# Fitting a Helical Binder to Thiamine-Phosphate Synthase

How do you cover a greasy patch that is ringed with charge? This site on thiamine-phosphate synthase from Acidithiobacillus ferrooxidans sets methionine, leucine and alanine among arginines and glutamates. Burying the nonpolar groups is generally favorable, while stripping water from the charged ones has a cost.

The target sequence: MAGDDHLISGLYAITDAHLMPEPVFLARAEAALRGGARILQYRDKGDVVTDARRRRMQAGALRELCAQYGALFVVNDDPRLARVVGAPALHVGAEDAPPAALRAQFGRAILIGVSCYGSVPQAQEAATQGADYVAFGSFFASPSKPQAPVVSVDVLTAARAMIDLPIVAIGGITEANGRALIAAGADALAVISGVFAAEDVEGAARRFTALFNNRKE

The starting design, a 71-residue minibinder: GTEGMNKKQKELYELMMYYLKILGKVFLDELKYDKENGEADPEEVEELYKEYMKIVKARTDYYMKEIKKNA

Modelled complex:
């Protein structure tokens, strides 16, 4: 009853250190926000120990930038980083702390997103444990993960019927294939290279954002 | 500061200053956070400062190079 169905919706942009080298890191992130990204996740494959200070500085800067745009800032996989920079949201996968443990640690001050891959039962369990949104994927092959298992779009339809949380779709999403995922029940599309590998990041983000428009002509 | 720059050079300079300002705010917030938690020690503060300065240099070098390219 007391949900904000629009908080987890639209373009969910995800950073990548190779696509956004440090000198232009904030400029490329801001371009995605200018293009309409409603959610921006800090994802960095660097060493959480030896790169901890760089990650703090970059994540903190993204939090400030997201606040200026009214976009939701999300930290990926790192509860300590999320706490240190005061992130409003944390996203975790199957090998991370379960939602119930994170809820106990953070209380209601943080939104918790959970990767559920192709499993509706895992998403149902995440919901009972206090997740605020669930993610499914990968739906399409991508150049960066050619070996990743491909999840059927039917998972979205099934999840929409059984789960009352916002649903994020991820994995190989392009401007050409994204609308089918929305039609099947995705509230948000999570995109990495489709936005940040583009020569015109703002333009790409704008085109993904436009997929959520229901207006005719 | 921007006397003698064309329009594109001024835009690049302003972007550089904007992103450095955001970084500076983040650095000061991180330093204040460490002091407030009672966990600050001089070596940790020094290491955070080194990282902040490394990023400042990387961004400054990049934008100054781009400004010169647009002379």
């Amino acid at each position: 009853m007391a949900g904000d169905d629009h908080l987890i919706s639209g373009l969910y942009a995800i950073t990548d250190a190779h696509l956004m080298p440090e000198p232009v890191f904030l400029a490329r992130a801001e371009a995605a926000l200018r293009g309409g990204a409603r959610i921006l996740q800090y994802r960095d494959k660097g060493d959480v120990v030896t790169d901890a200070r760089r990650r703090r500085m970059q994540a903190g800067a993204l939090r400030e930038l997201c606040a200026q745009y009214g976009a939701l800032f999300v930290v990926n996989d790192d509860p300590r980083l999320a706490r240190v920079v005061g992130a409003p949201a944390l996203h975790v996968g199957a090998e991370d702390a379960p939602p119930a443990a994170l809820r106990a640690q953070f209380g209601r001050a943080i939104l918790i997103g959970v990767s559920c891959y192709g499993s509706v039962p895992q998403a149902q369990e995440a919901a009972t444990q206090g997740a605020d949104y669930v993610a499914f994927g990968s739906f399409f092959a991508s150049p960066s993960k050619p070996q990743a298992p491909v999840v059927s779009v039917d998972v979205l339809t099934a999840a929409r019927a059984m789960i009352d949380l916002p649903i994020v779709a991820i994995g190989g999403i392009t401007e050409a294939n994204g609308r089918a995922l929305i039609a099947a029940g995705a509230d948000a599309l999570a995109v990495i290279s489709g936005v940040f590998a583009a020569e015109d990041v703002e333009g790409a983000a704008r085109r993904f954002t436009a997929l959520f428009n229901n207006r005719k002509e | 500061g921007t006397e003698g720059m064309n329009k594109k050079q001024k835009e690049l300079y302003e972007l550089m200053m904007y992103y450095l300002k955001i970084l500076g705010k983040v650095f000061l917030d991180e330093l204040k956070y460490d002091k407030e938690n009672g966990e600050a020690d001089p070596e940790e503060v020094e290491e955070l400062y080194k990282e902040y300065m490394k990023i400042v240099k990387a961004r400054t070098d990049y934008y100054m190079k781009e400004i010169k390219k647009n002379a």

The binder's first helix lays Ile22, Leu23 and Val26 across target Leu26, Met57, Gly60 and Ala61. Its second helix runs from target Arg53 to the target loop at Glu22, Pro23 and Val24.

Every structure and every effect on binding here is computed rather than measured. At each step, a script makes changes to the working design, the best one so far.

## Step 1: Tyr52Phe

Due to Tyr52Phe, the predicted interaction is reinforced. The tyrosine, on the second helix, rests against target Met57, which phenylalanine only grazes. Elsewhere, binder Glu39 gains a salt bridge to target Arg80, so removing the hydroxyl may help indirectly, by shifting how the binder sits. Phe52 enters the working design.

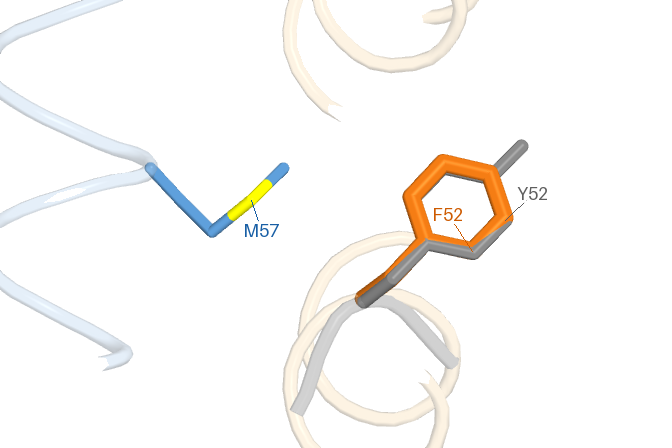
Tyr52Phe beside target Met57, with the old side chain gray, the new one orange and the target blue. Throughout, dashed lines are the polar contacts of just the one model drawn; the description keeps to bonds found in a majority of the models.

## Step 2: Tyr63Met

If Tyr63Met is introduced, the computed verdict is severe impairment. The second-helix tyrosine brushes target Ala27, while methionine finds no lasting partner. Farther away, binder Tyr18 trades its hydrogen bond to target Gln68 for packing, and binder Asp34 loses its salt bridge to target Arg56. Tyr63 stays, and may help position the helices.

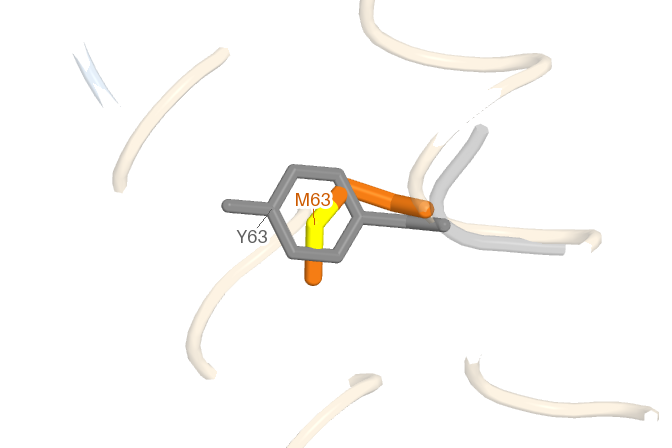
Tyr63Met, with the old binder laid onto the new pose and no target residue near enough to draw.

## Step 3: Tyr62Arg

Within the binder, Tyr62Arg sharply decreases predicted affinity. The tyrosine, late in the second helix, covers target Pro23 and Val24; with arginine, the binder cannot be placed reliably. A flat ring probably suits this nonpolar stretch of loop better than a flexible, charged chain, and Tyr62 is retained.

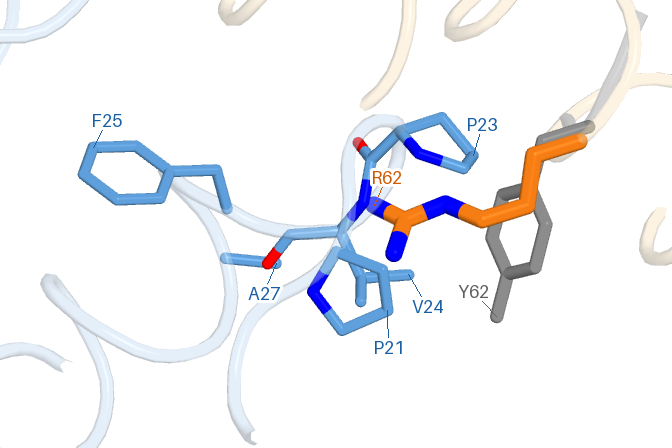
Tyr62Arg laid onto the earlier pose, near target Pro23, Val24 and Ala27.

## Step 4: Tyr19Phe

The note on Tyr19Phe reads: probably a far worse binder, by prediction. On the first helix, Tyr19 lies against target Leu26 and Ala27 and hydrogen-bonds to target Glu30. Phenylalanine lacks the hydroxyl for that bond, which may be why the modelled complex becomes uncertain. The change is dropped.

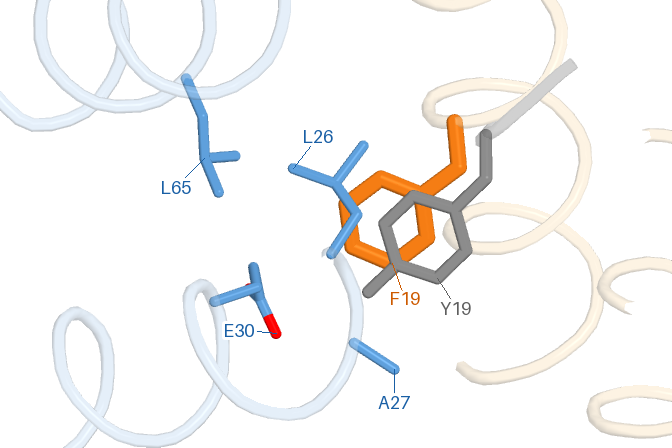
Tyr19Phe among target Leu26, Ala27, Glu30 and Leu65.

## Step 5: Glu44Gln

With Glu44Gln, the modelled interaction is badly undermined. Glu44, early in the second helix, forms a salt bridge with target Arg53. Glutamine has a similar shape but no charge, and the variant finds no convincing position, suggesting that the charge matters. Glu44 stays.

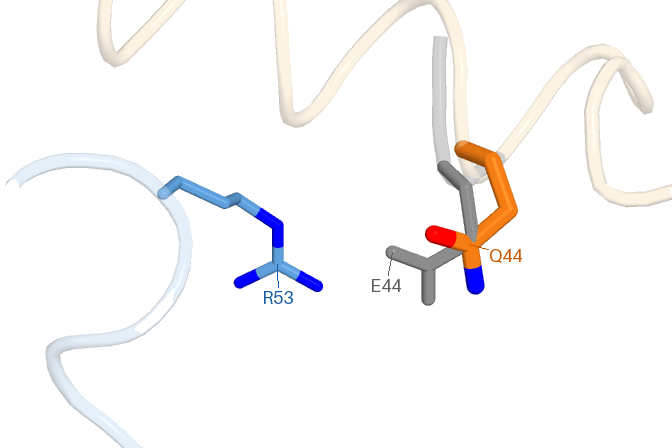
Glu44Gln laid onto the earlier pose, beside target Arg53.

## Step 6: Glu51Ile/Tyr62Ile

Introduce Glu51Ile/Tyr62Ile, and the forecast is much poorer binding. Binder Glu51 lies along target Arg53 and Arg54, and binder Tyr62 covers the target loop. The isoleucines remove an acid and a ring at once, leaving the docking unresolved. Either loss could be responsible, and neither change is kept.

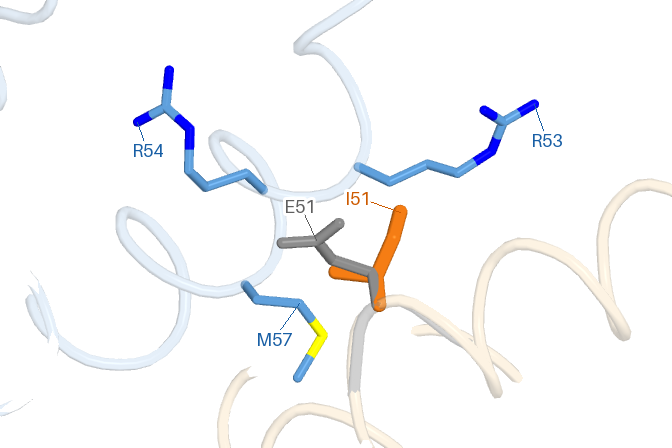
Glu51Ile laid onto the earlier pose, near target Arg53, Arg54 and Met57.

## Step 7: Asp29Tyr/Asp34Tyr

In the first helix, Asp29Tyr/Asp34Tyr greatly lowers expected affinity. Asp29 sits near the like charge of target Glu64, while Asp34 pairs with target Arg56. The variant has no dependable placement. Any relief from repulsion may be outweighed by the lost pairing or the added bulk, and both aspartates remain.

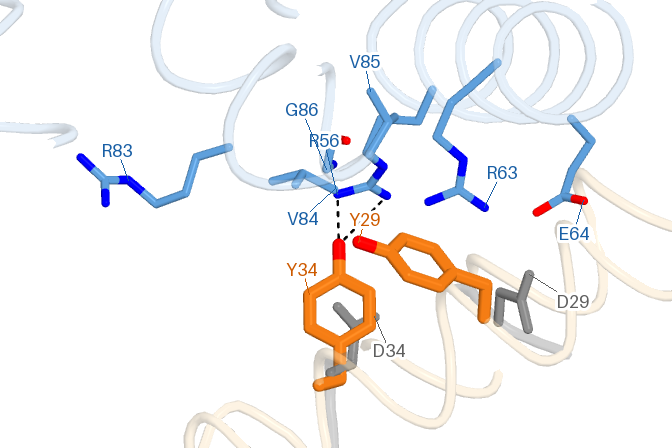
Asp29Tyr/Asp34Tyr with target residues including Arg56, Glu64 and Val84.

## Step 8: Tyr33Leu/Glu44Tyr

Tyr33Leu/Glu44Tyr goes down as a much worse binder in the prediction. On the first helix, Tyr33 leans on target Val84, which leucine hardly reaches. Binder Tyr44 lies against target Arg53 and hydrogen-bonds to target Arg56, but cannot keep glutamate's salt bridge. Both changes may contribute, and both are discarded.

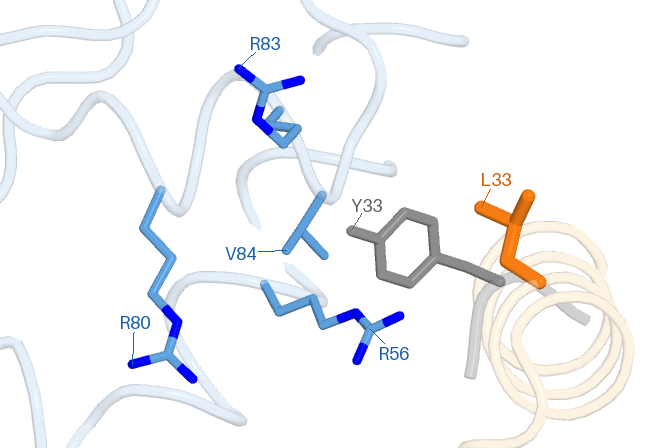
Tyr33Leu near target Arg56, Arg80, Arg83 and Val84.

## Step 9: Lys25Arg/Glu39Gly

Due to Lys25Arg/Glu39Gly, the computed interaction is greatly weakened. First-helix Lys25 forms a salt bridge with target Glu64, as Glu39 in the binder's loop does with target Arg80. Arginine preserves the positive charge, whereas glycine removes an acid and may loosen the loop. The resulting complex is too uncertain to separate these effects, and the pair is dropped.

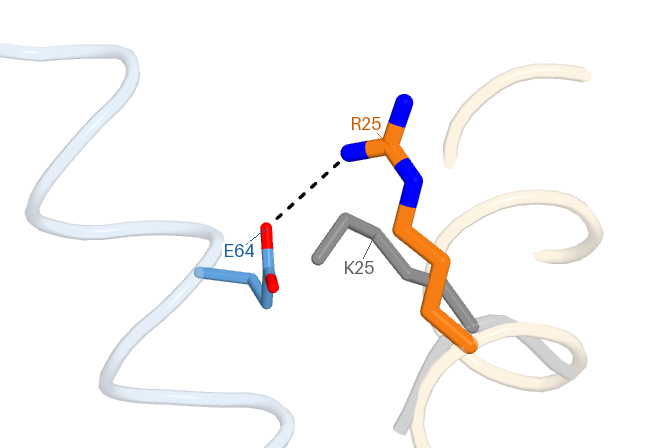
Lys25Arg beside target Glu64.

## Step 10: Phe27Trp

If Phe27Trp is introduced, binding is predicted to suffer heavily. Phe27, on the first helix, only skims target Met57, yet with tryptophan no clear binding arrangement emerges. The larger ring may not fit the available space, and it is not adopted.

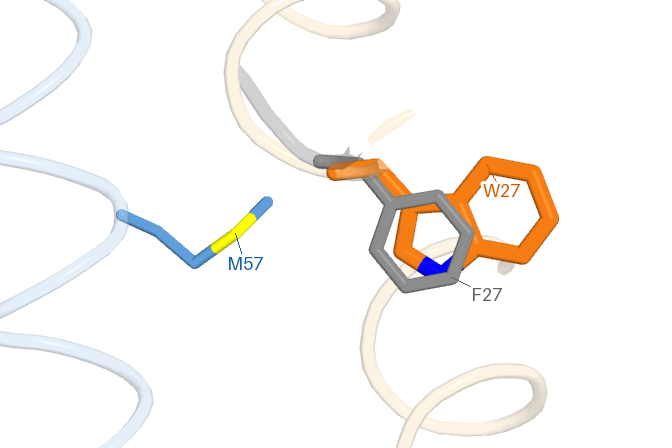
Phe27Trp beside target Met57.

## Step 11: Phe27Asn

At the same position, Phe27Asn steeply decreases modelled affinity. A small polar amide replaces the ring near target Met57, and the binder's placement is again doubtful. Excess bulk cannot explain this result, but lost hydrophobic packing might. Phe27 stays.

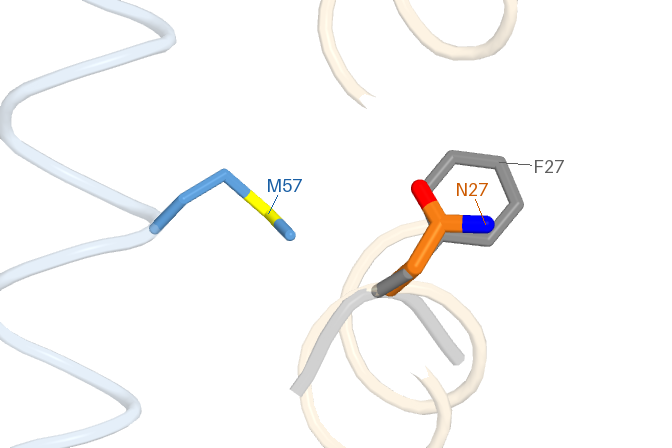
Phe27Asn beside target Met57.

## Step 12: Phe27Tyr

For Phe27Tyr, the prediction reads: probably a far weaker binder. Tyrosine loses the faint touch on target Met57, which hardly explains so large a fall. Taken together, the replacements suggest that this position needs both phenylalanine's size and its lack of polarity. The working design is unchanged.

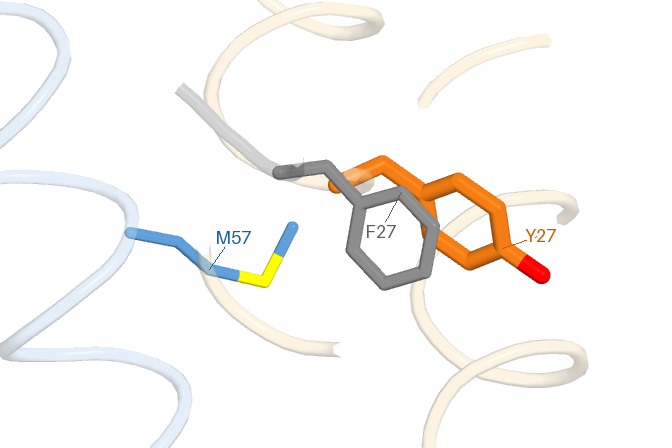
Phe27Tyr beside target Met57.

## Step 13: Glu47Asp/Arg59Tyr

With Glu47Asp/Arg59Tyr, both on the second helix, the predicted interaction is strengthened. Glu47 merely lies against target Arg53, while the shorter aspartate adds a salt bridge. Tyr59 gives up arginine's salt bridge to target Glu22, but covers target Glu22, Pro23 and Leu26 and hydrogen-bonds to the Leu26 backbone.

Binder Leu23 also gains packing against target Leu26, and binder Phe27 against target Met57. Neither change can take the credit alone, and both are carried forward.

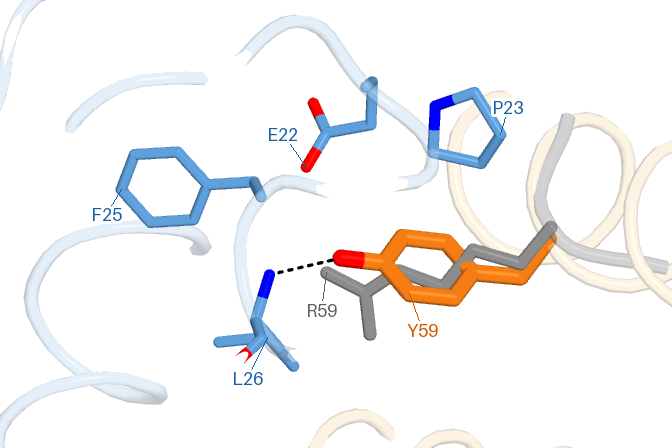
Arg59Tyr near target Glu22, Pro23, Phe25 and Leu26.

## Step 14: Glu30Leu

Put Glu30Leu into the binder, and the computed verdict is improvement. The first-helix glutamate holds target Arg56 through packing, a salt bridge and a backbone hydrogen bond. Leucine instead nestles against target Arg56 and Met57.

Binder Asp34 also loses its bridge to Arg56, while binder Ile22 gains contact with target Glu64. Wider nonpolar coverage seems to be worth more here than the charge pairs. Leu30 joins the working design.

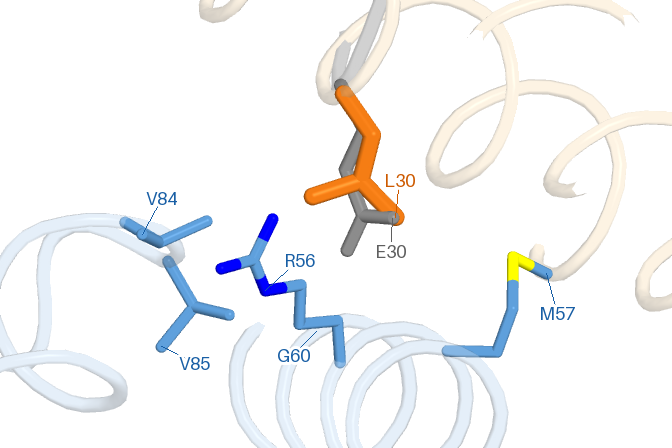
Glu30Leu near target Arg56, Met57, Gly60 and Val84.

## Step 15: Tyr59Leu

Within the binder, Tyr59Leu leaves predicted affinity about the same. Tyr59 now hydrogen-bonds to the backbone of target Glu22 and Leu26 as well as packing there, whereas leucine just brushes target Pro23. The contacts do not explain why that loss costs so little. With no clear gain, Tyr59 stays.

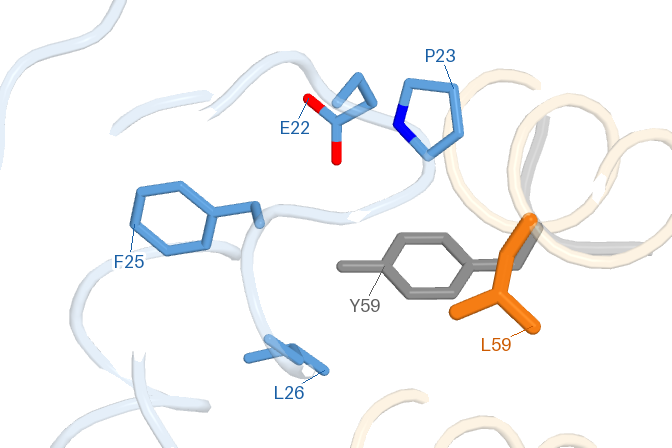
Tyr59Leu near target Glu22, Pro23, Phe25 and Leu26.

## Step 16: Phe52Tyr

Phe52Tyr is probably a neutral change, according to the prediction. Either ring makes only glancing contact with target Met57. This reverses step 1 without an evident penalty, so phenylalanine's earlier advantage may depend on the surrounding sequence. The working design keeps Phe52.

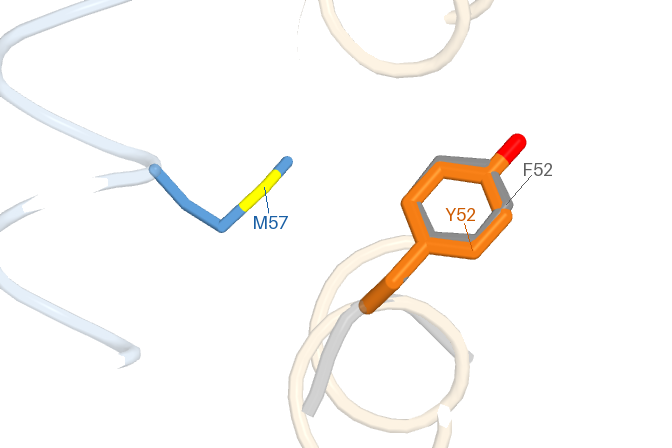
Phe52Tyr beside target Met57.

## Step 17: Phe52Asp

Due to Phe52Asp, the modelled interaction is severely undermined. A short, charged side chain replaces the ring near target Met57, and no trustworthy complex is predicted. A carboxylate is probably costly in these nonpolar surroundings. The change is set aside.

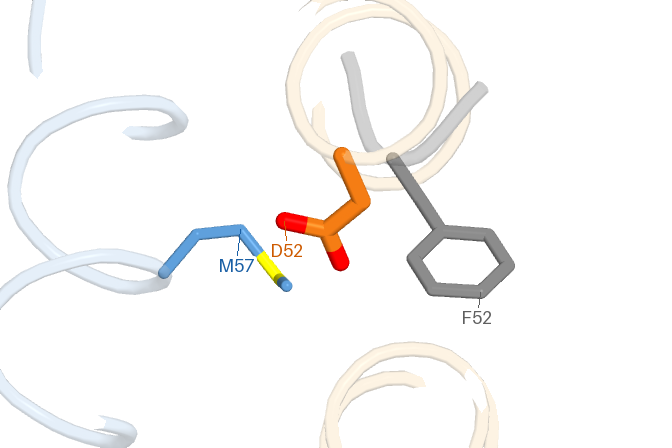
Phe52Asp laid onto the earlier pose, beside target Met57.

## Step 18: Phe52Met

If Phe52Met is introduced, essentially no change in binding is expected. Methionine meets target Met57 more fully than phenylalanine does, without a clear benefit. The position appears to accept various large, mostly nonpolar side chains, and Phe52 remains.

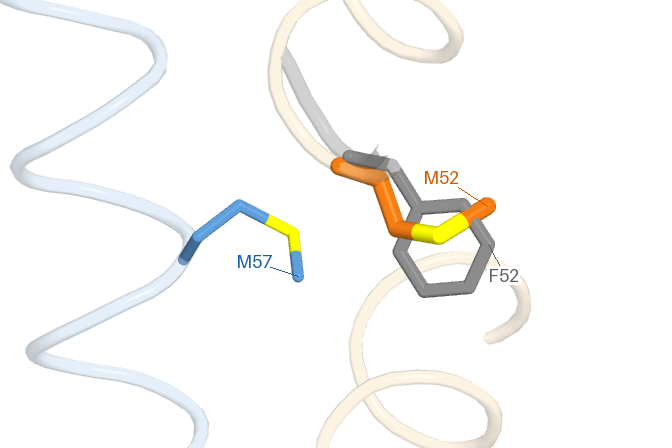
Phe52Met beside target Met57.

## The resulting design

The best design overall carries Glu30Leu/Glu47Asp/Tyr52Phe/Arg59Tyr. It is predicted to bind far better than the start, and its interface is modelled with confidence.

Its sequence: GTEGMNKKQKELYELMMYYLKILGKVFLDLLKYDKENGEADPEEVEDLYKEFMKIVKAYTDYYMKEIKKNA

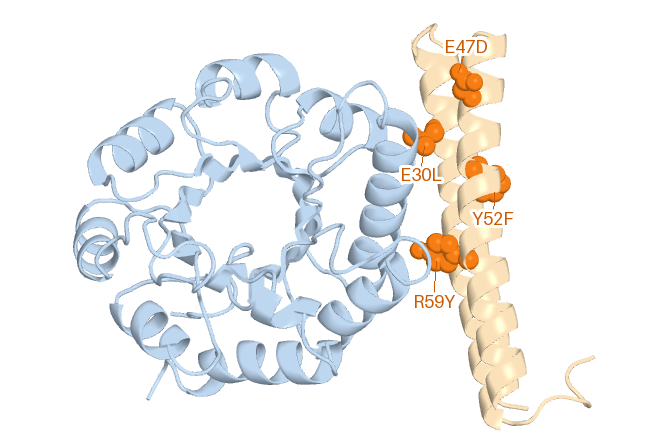
The final complex, with the target pale blue, the binder pale orange and the side chains that differ from the start as orange spheres.

## What this target wants from a binder

At the center, the predictions favor nonpolar coverage. Binder Ile22, Leu23, Val26, Phe27, Leu30 and Ile55 span the patch around target Leu26, Met57 and Ala61. Leucine is preferred to glutamate at binder position 30, even at the expense of salt bridges. Position 27 favors phenylalanine over every replacement tried, while position 52 accepts phenylalanine, tyrosine or methionine in the final setting.

Around the rim, they favor complementary charge: acids at binder positions 44 and 47 facing target Arg53, binder Glu39 facing target Arg80, and binder Lys25 facing target Glu64. The case is strongest for Glu44, the only one of these changed alone.

Near the target loop and the helix that follows it, they favor tyrosine at binder positions 19, 62 and 63, with the Tyr19 hydroxyl reaching target Glu30. Binder position 59 does about equally well with tyrosine or leucine.

The predictions argue against aspartate at binder position 52, neutralizing Glu44, removing the Tyr19 hydroxyl and putting arginine in place of Tyr62. They also warn against treating a light contact as expendable: binder Phe27 and Tyr63 scarcely reach the target when they are changed, yet replacing either brings a large predicted loss.